User: An arginine sits in a loop of my target, plant intracellular Ras-group-related LRR protein 7 (isoform 2, from Mesangiospermae), just past a strand and a short helix. How does my minibinder meet this site?

Target: MGCCSSRSADSPASRVTRWRSTGIVALRDARLKVVPNEVLQVGNSLRILDLTNNKIAEIPQEVGTLVNMQRLVLAGNLVESIPANIGYLRNLKILTLDRNKISVLPEELGSLSNLQQLSISQNSLSRLPKSVGDLRNNQINS

Starting binder: QKKIQGLKIERKEDEKGKIFREIVLSLFSNLSEKNVKILKEKFKAKEIGKYSYLWKVDEEQNEKHRGDLRSIFSSIPKSSQ

The predicted pose of the binder on its target:
């Protein structure tokens, strides 16, 4: 007995267990360069992912597998594009992309029928996808 | 190079409980004269700063004017460079 691993509070497995219990991953101001694999391991339990003020440049396609996510906050990163698989996040209510380096948004953004808030300021956009005009006034969330 | 300073879309509820989307679009250069007119006349958009517009879209307007919205968003010109 006599090993520190029994506390495992900082281990990846302990973090995933805790995050699955709360449904919330908040890793703000953590100097992250990538989305940690542990986030993907939370799976269907993940409801809120807040990665505000990191140095993430790429969002993995596998983010689209986190299908119960309701809030995705990526403000203040180095993201250049959003994967088309974002469109699989049909429960997403809040998408915050401010202060990144995004130059193009996928047309699949319009598939987010439950989206209540979209915020995209201080990026590198030259145009918007037509599908942004298709976001509807959905009554599910009242 | 950059054409869009920002976009914010927020679903809100008015005092009668009717759902609408509030849209703020901020640009580095203006929309065409035609599109500014559409925003102001069909959506009653408010100019809240230089090349910055605020408007609201309820479900009726969304159904009637979605083509105009799609056209406005898709017509923001690409850099010619």
């Amino acid at each position: 007995m006599g090993c520190c691993s029994s506390r495992s509070a900082d281990s990846p497995a302990s973090r995933v267990t805790r995050w699955r219990s709360t449904g919330i991953v908040a890793l703000r101001d953590a100097r992250l360069k990538v989305v940690p694999n542990e986030v993907l391991q939370v799976g269907n339990s993940l409801r809120i992912l807040d990665l505000t003020n990191n140095k993430i440049a790429e969002i993995p396609q596998e983010v689209g597998t986190l299908v119960n996510m309701q809030r995705l906050v990526l403000a203040g990163n180095l993201v250049e594009s959003i994967p088309a698989n974002i469109g699989y996040l049909r429960n997403l209510k809040i998408l915050t992309l401010d202060r990144n380096k995004i130059s193009v948004l996928p047309e699949e953004l319009g598939s987010l029928s439950n989206l209540q808030q979209l915020s995209i300021s201080q990026n590198s956009l030259s145009r918007l996808p037509k599908s942004v005009g298709d976001l509807r006034n959905n009554q599910i969330n009242s | 190079q950059k054409k869009i300073q920002g976009l914010k879309i927020e679903r809100k509820e008015d005092e009668k409980g009717k759902i609408f989307r509030e849209i703020v679009l901020s640009l580095f250069s203006n929309l065409s004269e035609k599109n500014v007119k559409i925003l102001k006349e069909k959506f009653k958009a408010k100019e809240i700063g230089k090349y910055s517009y605020l408007w609201k879209v309820d479900e009726e307007q969304n159904e009637k004017h979605r083509g105009d919205l799609r056209s406005i968003f898709s017509s923001i010109p690409k850099s010619s460079q």

Expert: That is the target's Arg136, which forms salt bridges with binder Glu59 and Glu63. The binder's first strand pairs with the target's backbone from Gln116 to Gln122, while its second helix covers Leu128 to Asp134. All target residues discussed here are numbered above 100; lower numbers belong to the binder. Every structure and outcome is predicted, and none is measured. Each step is compared with the template, the best design so far.

User: What do K2T and I4L do in the opening loop?

Expert: The modelled interface deteriorates sharply. Thr2 touches the target's Ser124 and Leu125, but Leu4 gives up Ile4's contacts with Ser126 and Arg127. The backbone hydrogen bonds from positions 3 and 4 to Leu125 also vanish, suggesting a displaced loop, though either mutation could be responsible.

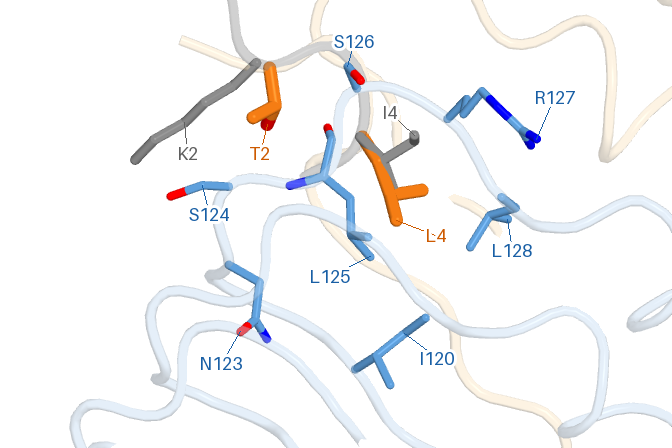
I4L and K2T near target Ser124 to Leu128, with old side chains gray, new ones orange and target residues blue. The close-ups each come from a single predicted structure, whose polar contacts are dashed; the discussion ignores those that don't recur across predictions.

User: And L7W, in the first strand?

Expert: It comes out far behind in the prediction. Leu7 rests against the target's Leu128; tryptophan also reaches Leu105, Leu109, Leu118, Ile120 and Val132. However, the binder's helix loses the Glu59 salt bridge to Arg136 and some contact with Asp134. The bulky ring may fill this hydrophobic patch at the helix's expense.

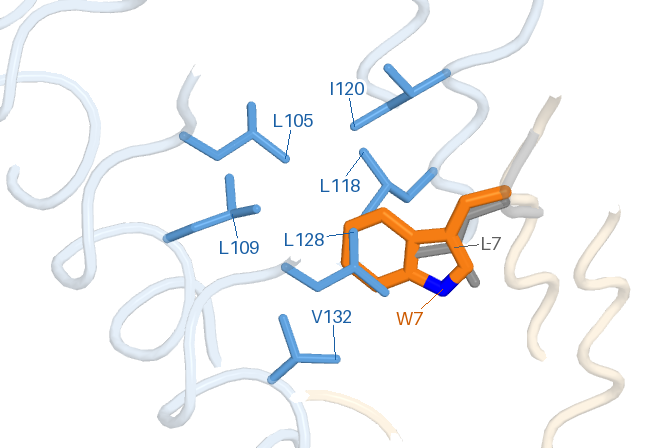
L7W among target Leu105, Leu109, Leu118, Ile120, Leu128 and Val132.

User: What about G6A with R11Q, in the same strand?

Expert: The modelled interface improves, and this becomes the template. Alanine's methyl group meets the target's Ser121, which glycine only grazes. Gln11 keeps the backbone pairing with Gln116 and trades arginine's hydrogen bond to the Leu115 backbone for one to the Asn138 backbone. A steadier strand and a better-placed polar group could both contribute.

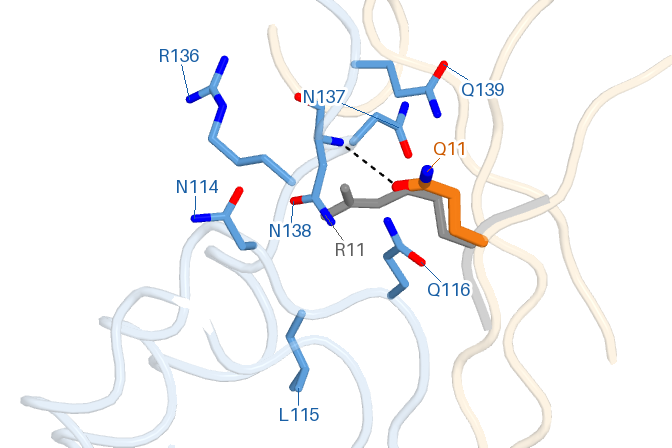
R11Q beside target Leu115, Gln116 and Asn138.

User: Next, A6M and I9M?

Expert: The prediction holds level, so the template stays. Met6 touches the target's Ser121 as alanine does, and Met9 adds Val132 to isoleucine's contact with Leu118. Both positions seem to accommodate a longer, flexible side chain without profiting from it.

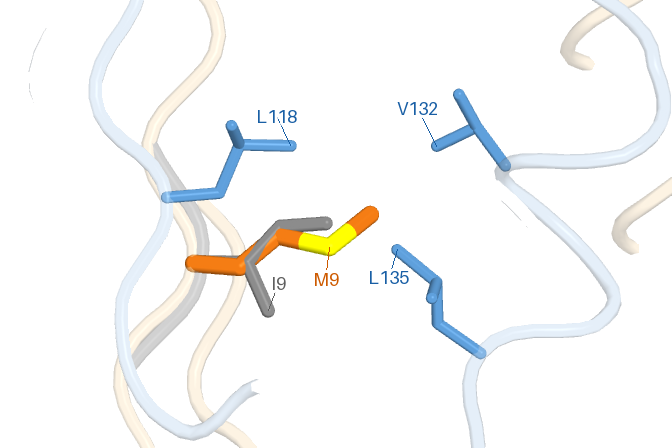
I9M with target Leu118, Val132 and Leu135.

User: How about N62Q in the second helix and P77A in the tail?

Expert: This pair comes out ahead in the prediction and is carried forward. Asn62 only skims the target, whereas glutamine, a carbon longer, hydrogen-bonds to the Gly133 backbone. Ala77 meets Arg127, where proline has no lasting contact, and binder Glu63 pairs with Arg136. The credit cannot be divided between the mutations.

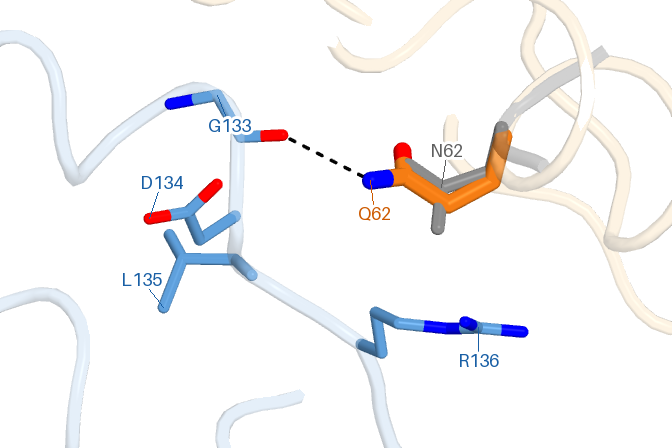
N62Q facing target Gly133 to Arg136.

User: What happens with K3A?

Expert: The modelled interface is essentially unchanged, and the template keeps lysine. Alanine retains the backbone hydrogen bond to the target's Leu125 and the contact with Ser126, although binder Ile4 slips off Ser126. Position 3 apparently works mainly through its backbone.

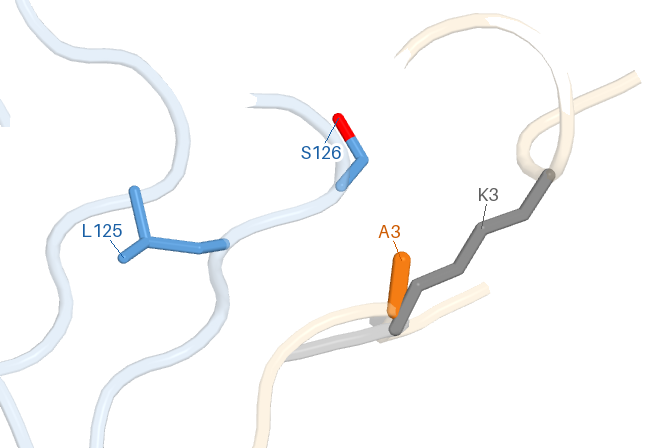
K3A next to target Leu125 and Ser126.

User: And E59P with Q62R, both in the second helix?

Expert: They fall well behind in the prediction. Pro59 touches the target's Ile140 but cannot replace glutamate's salt bridge to Arg136, and Glu63 loses its bridge too. Arg62 drops the hydrogen bond to Gly133. Removing an acid while adding a base probably suits the positive Arg136 poorly.

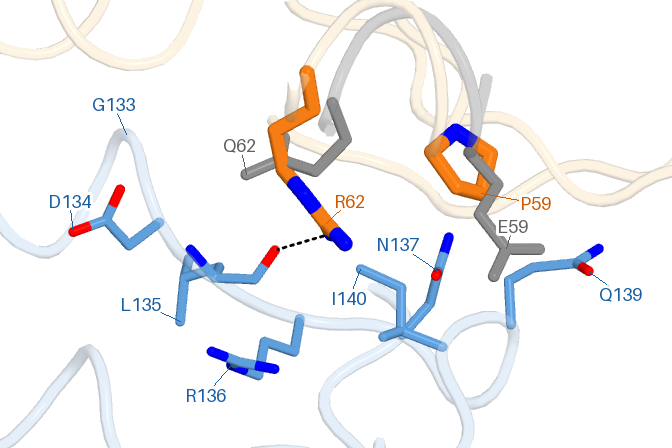
Q62R and E59P near target Gly133, Arg136 and Ile140.

User: What does K2L do by itself?

Expert: The modelled interface deteriorates. Leucine touches the target's Ser124 just as lysine does, so the contacts offer no explanation. A greasy side chain may simply be less suited to this polar spot.

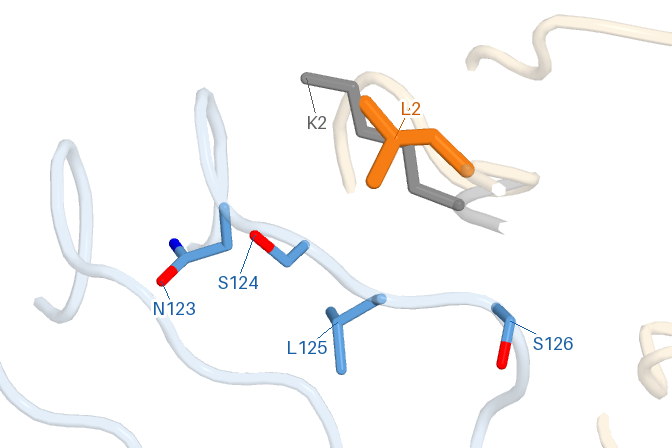
K2L alongside target Asn123 to Ser126.

User: Now E63R and R70S, along the helix?

Expert: The design ties with the template in the prediction and is not adopted. Arg63 makes no stable contact, and both Glu63's and Glu59's salt bridges to the target's Arg136 disappear. Ser70 replaces arginine's salt bridge to Asp134 with hydrogen bonds to Asp134 and the Lys130 backbone, and removes a positive charge near Lys130. Gains there may offset the losses.

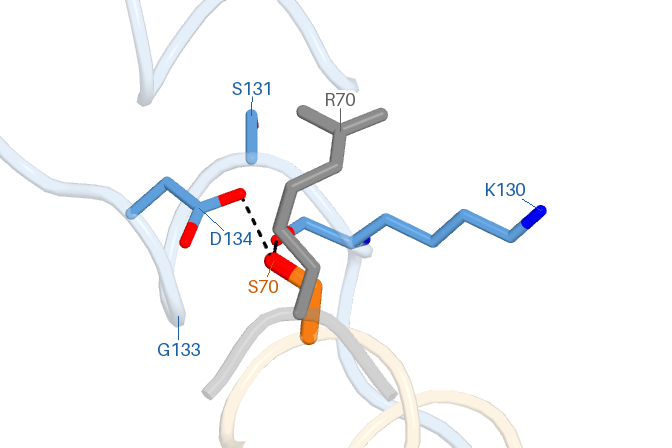
R70S with target Lys130, Gly133 and Asp134.

User: What about R21D, in the second strand, with R70W?

Expert: Here the modelled interface deteriorates badly. Asp21 forms a salt bridge with the target's Arg136, but arginine's hydrogen bond to the Leu135 backbone goes, as do the bridges from Glu59 and Glu63. Trp70 hardly reaches the target and leaves Asp134 without its bond. The new charge pair seems a poor exchange for that network.

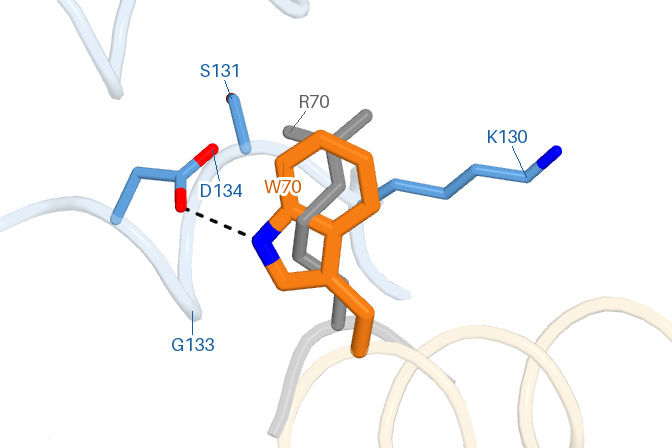
R70W near target Lys130, Gly133 and Asp134.

User: And K2L combined with Q5T?

Expert: That comes out a long way behind in the prediction. Leu2 leaves the target's Ser124 and merely brushes Ser126, while Thr5 preserves glutamine's backbone bond to Gln122. Binder Arg70 also loses touch with Gly133. K2L is unfavorable alone, but these small shifts do not account for the larger drop.

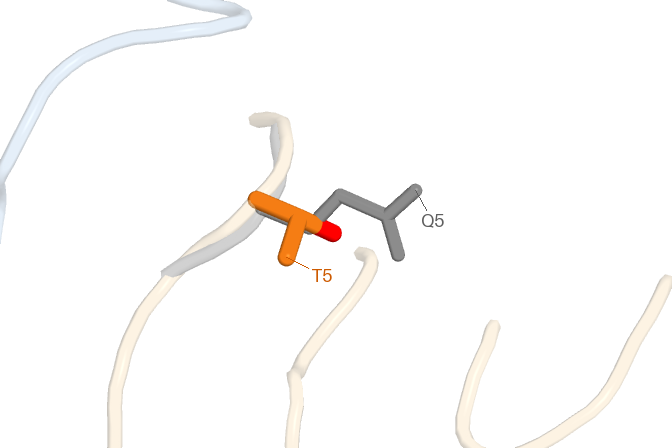
Q5T, with no target residue near enough to be drawn.

User: What does I76P do in the tail?

Expert: The modelled interface improves, making this the new template. Ile76 lies against the target's Leu128; proline instead takes over the Arg127 contact from Ala77. Binder Phe73 gains a backbone hydrogen bond with Leu128, and Arg21 a hydrogen bond to Asn137. Proline's rigid ring may set the end of the helix in a better position.

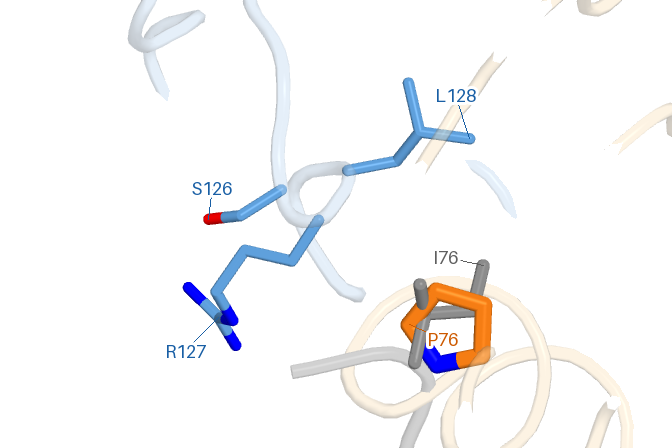
I76P beside target Ser126, Arg127 and Leu128.

User: How do I4K and Q11R fare?

Expert: They trail far behind in the prediction. Lys4 abandons isoleucine's place along the target's Leu125 to Leu128 for Gln122 and Asn123, and the loop's backbone bonds to Leu125 break. Arg11 still pairs with Gln116 but loses Asn137 and Asn138. Both ends of the strand appear to loosen.

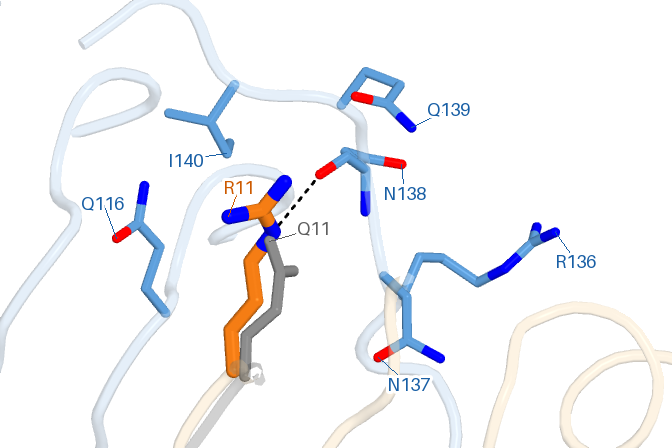
Q11R with target Gln116, Asn137 and Asn138.

User: And the helix mutations E59A and F73A?

Expert: The modelled interface deteriorates steeply. Ala59 offers nothing in place of glutamate's bonds to the target's Arg136 and Asn137. Ala73 keeps the backbone bond to Leu128, but the ring's cover over Leu128, Val132 and Gly133 is gone. Either loss could matter.

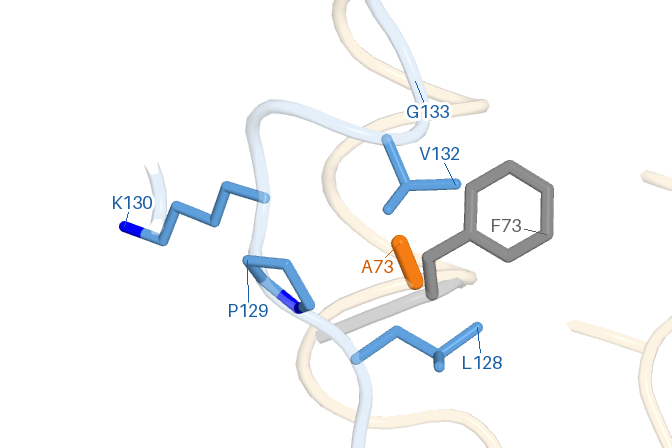
F73A opposite target Leu128, Val132 and Gly133.

User: What about L7Y with R70N?

Expert: The prediction puts them far behind. Tyr7 adds the target's Leu118 and Val132 to leucine's contacts, while Asn70 touches only Lys130, giving up Asp134. Glu59 loses its Arg136 bridge, as it does with Trp7. This fits the idea that large rings crowd position 7, although R70N may share the blame.

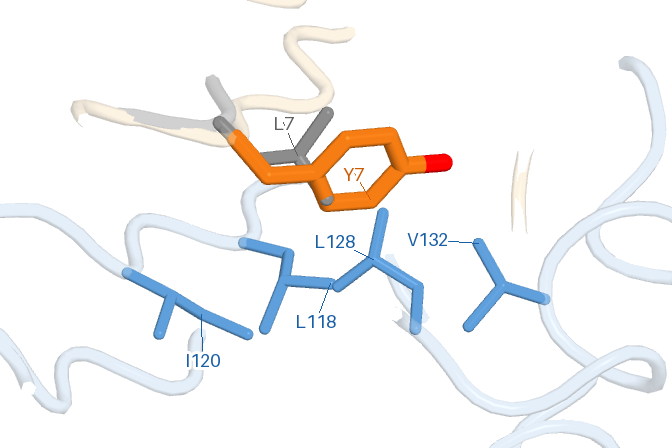
L7Y among target Leu118, Ile120, Leu128 and Val132.

User: And E13W, further along that strand?

Expert: The modelled interface is about the same, so glutamate stays. Either side chain only grazes the target's Ile140. Binder Ile19 gains contact with Asn138, while Arg21 loses its hydrogen bond to Asn137. Position 13 is probably too peripheral for size to count.

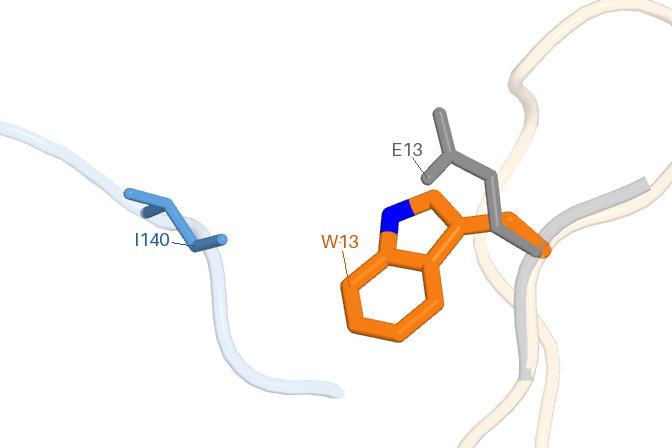
E13W near target Ile140.

User: What does S74A do in the second helix?

Expert: It draws level in the prediction, leaving the template as it is. Alanine still touches the target's Lys130 but lacks the hydrogen bond between Ser74's backbone and Arg127. That bond and the serine hydroxyl both look dispensable.

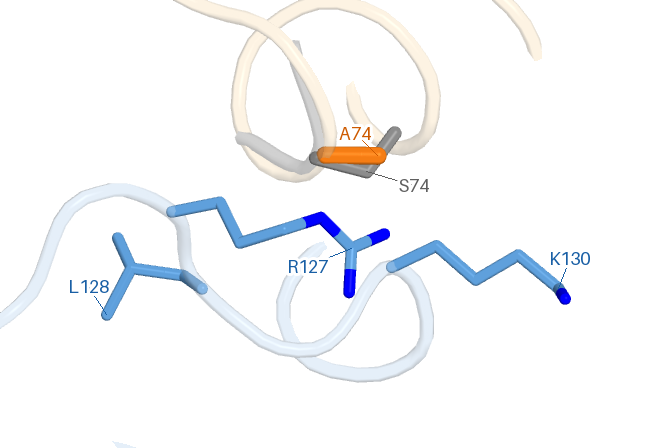
S74A with target Arg127, Leu128 and Lys130.

User: And I4K together with P76Y?

Expert: The modelled interface deteriorates greatly. Lys4 finds no steady partner, and binder Lys3 lets go of the target's Leu125 and Ser126. Tyr76 trades proline's Arg127 contact for Leu125 and Leu128, while Phe73 loses its backbone bond to Leu128. Gln5 picks up Leu125, apparently without making up the difference.

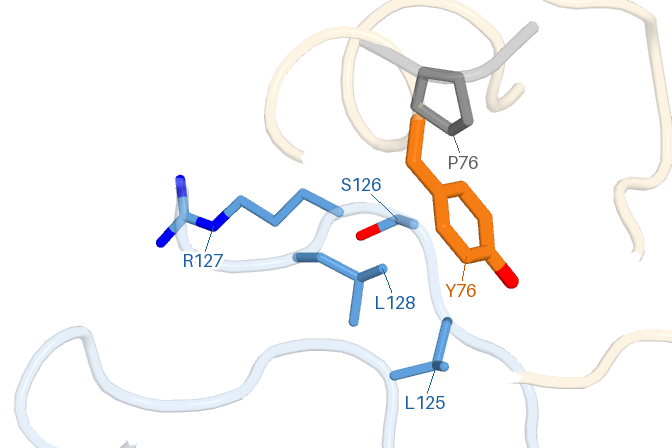
P76Y beside target Leu125 to Leu128.

User: Which design is best overall?

Expert: The one carrying G6A, R11Q, N62Q, I76P and P77A. It comes out far ahead of the start, with a confidently predicted interface.

Final binder: QKKIQALKIEQKEDEKGKIFREIVLSLFSNLSEKNVKILKEKFKAKEIGKYSYLWKVDEEQQEKHRGDLRSIFSSPAKSSQ

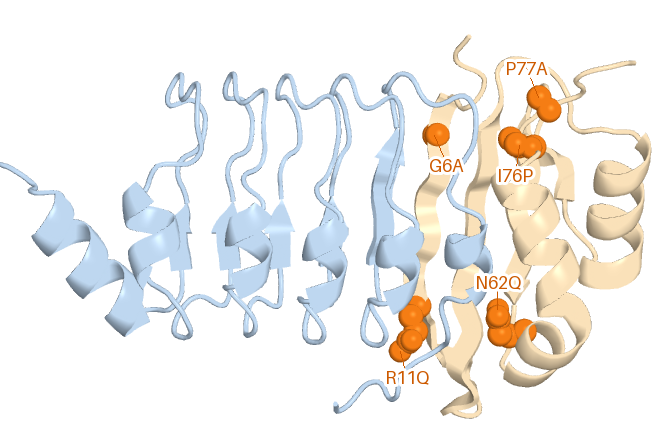
The whole final complex, target pale blue and binder pale orange, with side chains that differ from the start as orange spheres.

User: So what does this target want from a binder?

Expert: The predictions favor a strand paired with the target's Gln116 to Gln122, led by a loop bonded to Leu125. Around the target's Leu128, they favor hydrophobic side chains: isoleucine at binder position 4, leucine at 7 and phenylalanine at 73, with proline at 76 against Arg127.

On the polar side, they favor glutamines at 11 and 62 and arginine at 21 to reach the target's backbone, glutamate at 59 for Arg136 and Asn137, and a partner for Asp134 at 70, either arginine or possibly serine. Many of these preferences rest on paired mutations, so individual contributions remain uncertain. Positions 3, 13 and 74 look tolerant.

The predictions argue against leucine at 2, lysine at 4, large aromatic rings at 7 or 70, and stripping Glu59 of its acid. Extra contact is a poor bargain when it disturbs the loop's backbone bonds or the seating of the helix.